# A nanobody against Pseudomonas acyl carrier protein

The starting design is a nanobody (VHH) with no reliably predicted position on its target, acyl carrier protein from Pseudomonas. All structures and binding outcomes here are computational estimates, and none has been measured.

Target sequence: MIMETLEQRVKRVVASELAVDLAQIGNQDSFVGNLGADSLARVELVTALETEFELTIPDDQADSLQTVQQVIDYLRQASEQAVPA

Starting design: QLQLVESGGGLVQAGGSLRLSCTASGSTAIMGWFRQGPGKEREFVASIWVGDGAIYYADSVKGRFTISRDNAKNTLYLQMNSLKSEDTAVYYCAAVDESSPPIAYSHWGKGTRVTVSS

Residues are numbered sequentially along each chain, without an antibody numbering scheme. Each variant is made from the best design so far and compared with it.

## The framework and the CDR1 and CDR3 loops

S47D, in the binder's framework just before CDR2, ranks worse than the start. It replaces a small hydroxyl side chain with a negative charge, but neither design docks convincingly, so contacts cannot explain the result.

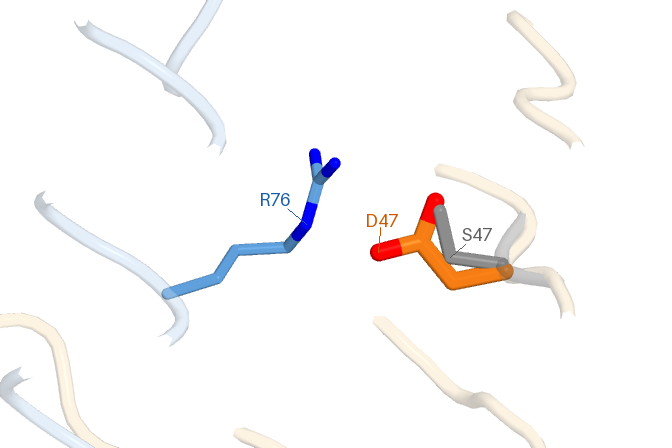
S47D near target Arg76, with the old binder laid onto the new pose, the old side chain gray, the new one orange and target residues blue. Only one of the repeated predictions is pictured each time, with dashes for its possible hydrogen bonds; the description keeps to bonds found in a majority of the models.

E98K, a charge reversal in CDR3, is predicted to weaken binding. The binder still has no settled position, which leaves the cause open, and the starting design stays.

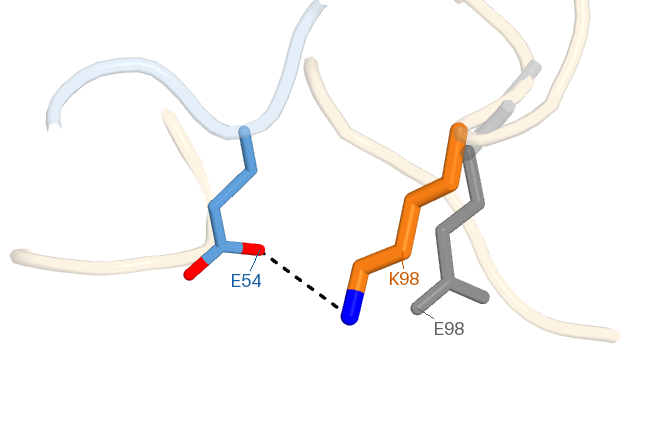
E98K and target Glu54, with the old binder laid onto the new pose.

With A29Y in CDR1, predicted binding is far stronger. The complex now has a defined arrangement, in which the tyrosine lies against target Met3 and hydrogen bonds to the backbone of Glu4 and Leu6. Its ring and hydroxyl, both absent from alanine, probably anchor the loop to the target's N-terminal segment. A29Y is carried forward.

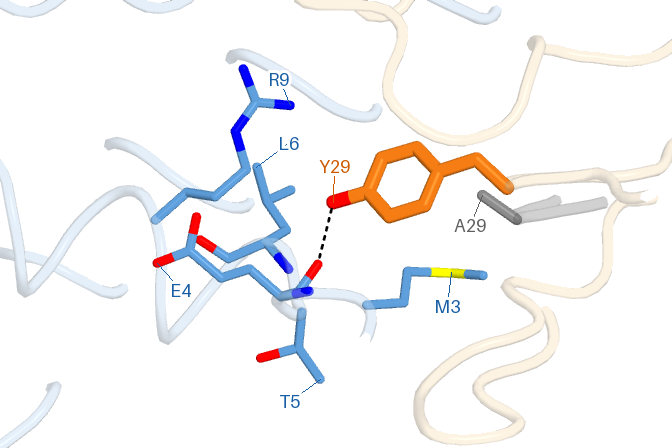
A29Y with target Met3, Glu4, Thr5, Leu6 and Arg9.

## Facing the target's helices

I103E in CDR3 ranks far worse. Binder Ile103 rests on Phe53 and Ser79, both in target helices, whereas the glutamate variant cannot be placed reliably. The likely cost is putting a carboxylate, which prefers water, where a hydrocarbon covers an aromatic ring.

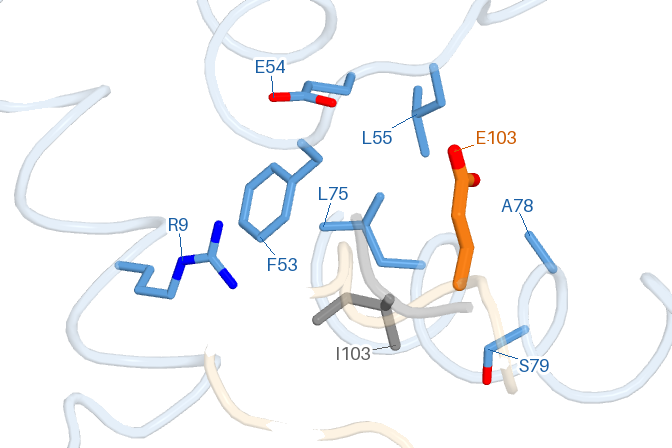
I103E laid onto the earlier design's pose, among target residues including Phe53, Leu55, Leu75 and Ser79.

Y29N/Y56W is computed to be highly unfavorable. Asparagine lacks the ring and reach with which binder Tyr29 holds the N-terminal segment, while tryptophan enlarges binder Tyr56, which follows CDR2 and leans on target Arg76. The defined docking disappears. Losing Tyr29 is a plausible cause, but the swaps are not tested separately.

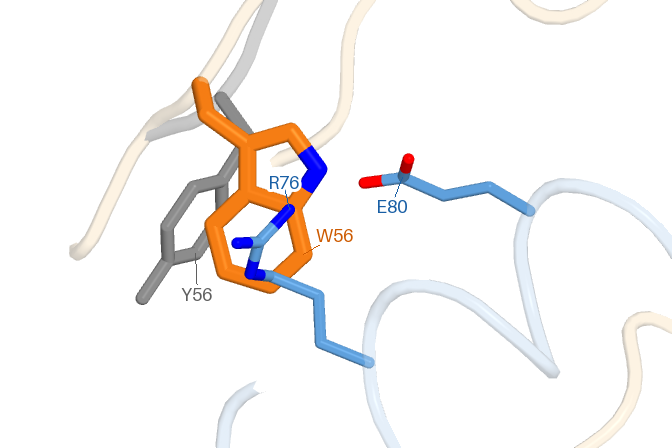
Y56W laid onto the earlier design's pose, beside target Arg76 and Glu80.

W49T/S100D is predicted to weaken binding greatly. Binder Trp49 in CDR2 spans target Leu6 and Arg76, while binder Ser100 in CDR3 only grazes target Arg9. After the swaps, no dependable complex is predicted. Threonine probably cannot replace the broad indole surface, although the added charge may also contribute.

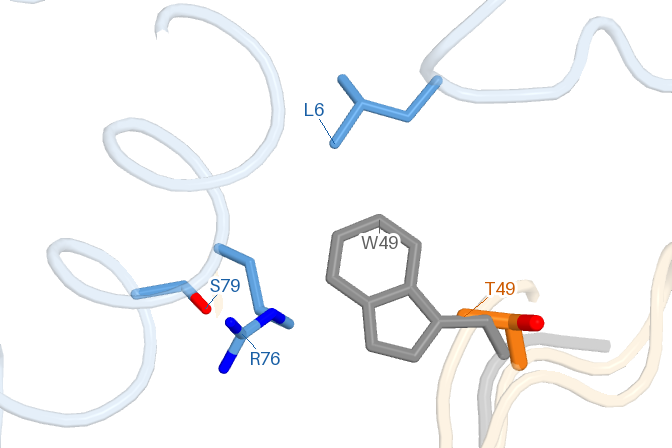
W49T laid onto the earlier design's pose, with target Leu6, Arg76 and Ser79.

## The target's Glu54 loop and N-terminal segment

For P101D in CDR3, predicted binding is much weaker. Binder Pro101 sits against target Glu54, and its backbone hydrogen bonds to target Arg9. Aspartate still touches Glu54 but brings a like charge close to it, which suggests repulsion. The backbone bond to Arg9 is lost, as is the bond from binder Tyr29 to target Leu6.

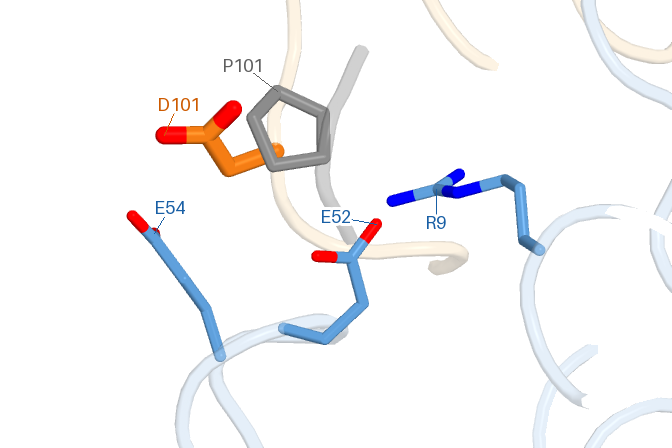
P101D with target Arg9, Glu52 and Glu54.

V50I/P102G ranks better. In CDR2, valine only brushes target Met3, and the larger isoleucine settles against it. In CDR3, proline's packing against target Glu54 gives way to glycine's light contact with Phe53 and Glu54, and neighboring binder Ile103 now also reaches target Leu55 and Leu75. Binder Tyr29 loses its hydrogen bond to the target's Leu6 backbone and gains one to Arg9.

Glycine may let the loop seat Ile103 more deeply, and Ile50 may help through added nonpolar contact, but neither swap can be credited alone. Both join A29Y in the best design so far.

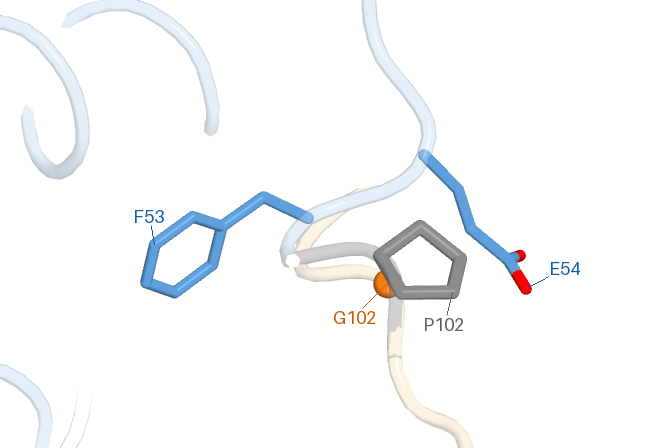
P102G beside target Phe53 and Glu54.

The pair G51D/G102Y makes predicted binding far weaker. Binder Gly51 skims target Met3 and Thr5, just as Gly102 skims target Phe53 and Glu54, and with both replaced the binder's placement becomes uncertain. Added bulk, added charge or reduced backbone freedom could each be responsible.

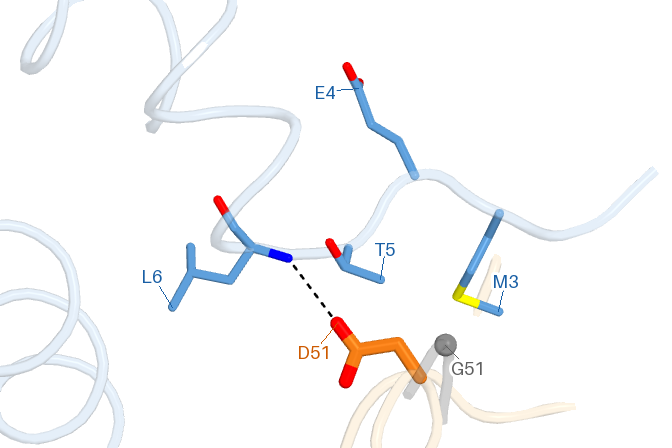
G51D with target Met3, Glu4, Thr5 and Leu6.

I103L is computed to be strongly unfavorable. Leucine keeps the contacts with target Phe53 and Leu75 and the backbone hydrogen bond to Ser79, but loses isoleucine's packing against Leu55 and Ser79. Although the backbone of binder Gly102 gains a bond to target Glu54, binder Tyr29 loses its bonds to target Glu4 and Arg9, and binder Glu98 leaves target Met3. Merely moving a side-chain branch appears to shift the wider interface, so shape seems to matter here as well as hydrophobicity.

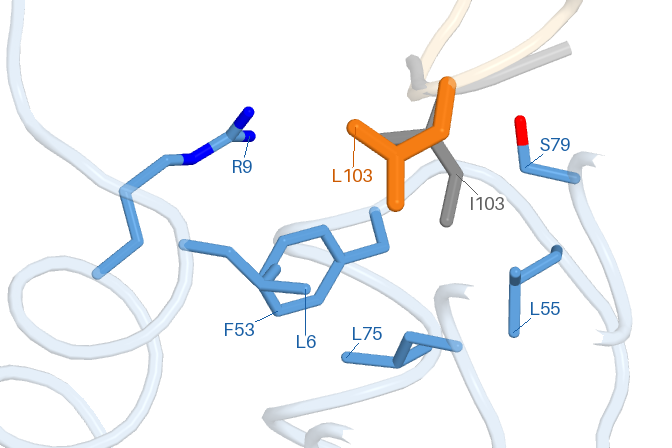
I103L among target Leu6, Arg9, Phe53, Leu55, Leu75 and Ser79.

P101W ranks worse. Tryptophan preserves both the backbone hydrogen bond to target Arg9 and the contact with Glu54, so the contacts do not explain the drop. Since aspartate also fares poorly here, proline's ring may help hold the loop in shape.

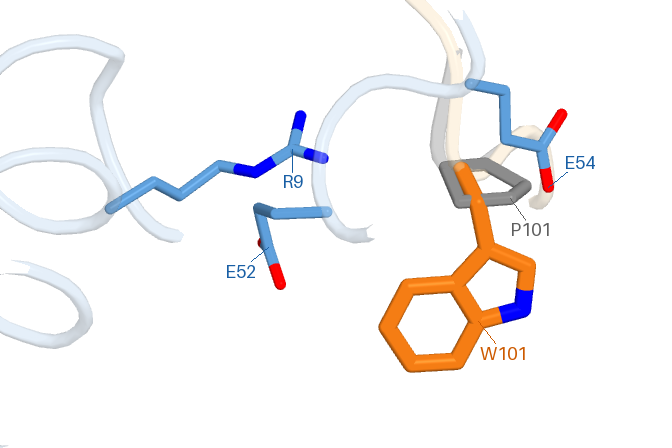
P101W with target Arg9, Glu52 and Glu54.

G51A in CDR2 is predicted to strengthen binding. Where glycine hardly reaches target Met3 and Thr5, alanine fits against both. Its methyl group probably fills a small gap beside their nonpolar surfaces without introducing a charge. The swap is kept.

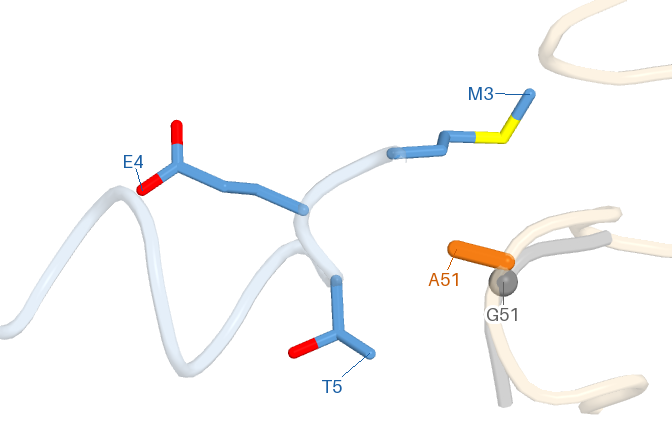
G51A beside target Met3, Glu4 and Thr5.

## The helical face and its rim

G102Y/I103R ranks far worse than the design now carrying Ala51. Before the swaps, binder Gly102 lightly touches target Phe53 and Glu54, and binder Ile103 nestles among target Phe53, Leu55, Leu75 and Ser79. Afterward there is no clear docking. Arginine seems ill suited to this largely nonpolar patch, but Tyr102 also appears in an earlier variant that loses its placement, so either swap could be responsible.

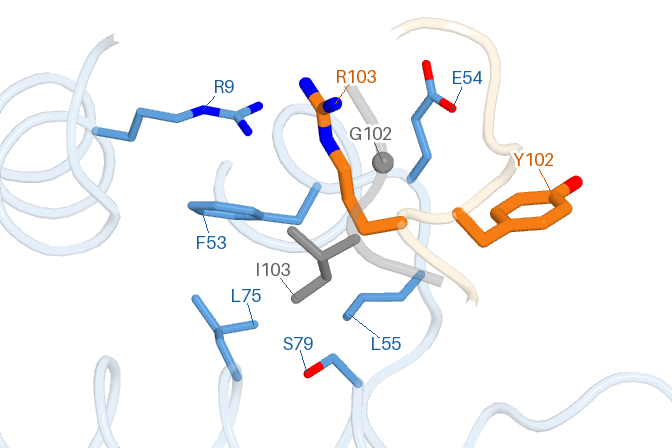
G102Y/I103R with target Arg9, Phe53, Glu54, Leu55, Leu75 and Ser79.

With W49D, predicted binding is much weaker. The indole that covers target Leu6 and Arg76 becomes a short acid, and the model no longer settles on a complex. An acid might seem a natural partner for arginine, but this result, consistent with the variant containing W49T, suggests that the site favors a broad packing surface.

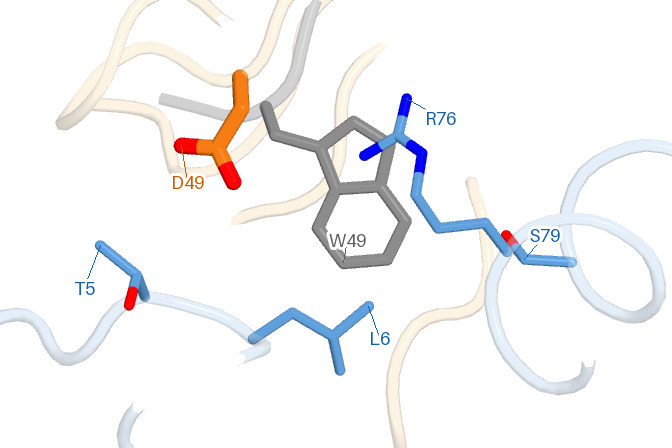
W49D with target Thr5, Leu6, Arg76 and Ser79.

D52H/Y56D is computed to be very unfavorable. Binder Asp52 in CDR2 contacts target Thr5 and binder Tyr56 lies along target Arg76, but the variant has no trustworthy orientation. Losing the aromatic ring beside Arg76 may matter, though position 56 is never changed alone and the histidine may share the blame.

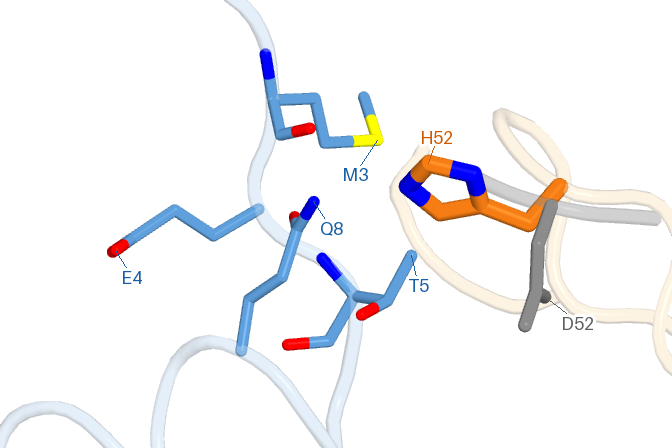
D52H laid onto the earlier design's pose, with target Met3, Glu4, Thr5 and Gln8.

S106G, near the end of CDR3, is predicted to weaken binding sharply. Neither serine nor glycine touches the target consistently, so the effect looks indirect. Binder Tyr105 gains contact with target Ser79, while binder Tyr29 loses its hydrogen bonds to target Glu4 and Arg9, and binder Glu98 parts from target Met3. The same losses accompany I103L, suggesting that changes in CDR3 can loosen the hold on the target's N-terminal region.

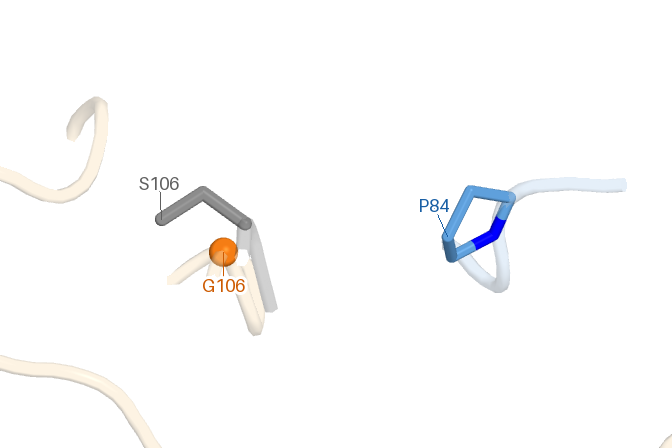
S106G with target Pro84.

## The whole interface

The best design overall carries A29Y/V50I/G51A/P102G. It ranks far better than the start, and its interface is predicted with confidence.

Final design: QLQLVESGGGLVQAGGSLRLSCTASGSTYIMGWFRQGPGKEREFVASIWIADGAIYYADSVKGRFTISRDNAKNTLYLQMNSLKSEDTAVYYCAAVDESSPGIAYSHWGKGTRVTVSS

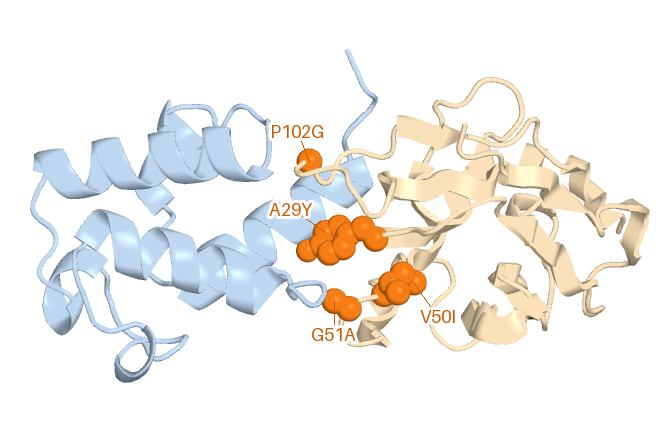
The whole final complex, with the target pale blue, the binder pale orange and the side chains that differ from the start as orange spheres.

At the target's N-terminal region, the predictions favor a tyrosine at binder position 29, which covers target Met3 and hydrogen bonds to Arg9 and the Glu4 backbone. Nonpolar Ile50 and small Ala51 on the binder add packing around target Met3 and Thr5, alongside binder Asp52 and Glu98. Across the helices, the favored surface is aromatic: binder Trp49 meets target Leu6 and Arg76, and binder Tyr56 also meets Arg76. Binder Phe34 and Phe44 contact target Glu80, though neither is varied.

In CDR3, the predictions favor proline at 101, glycine at 102 (tested together with Ile50), serine at 106, and isoleucine at 103 to fit target Phe53, Leu55, Leu75 and Ser79. They disfavor a charge or even a differently branched side chain in that patch, an acid beside target Glu54, short polar replacements for the aromatic contacts, and glycine at binder position 106.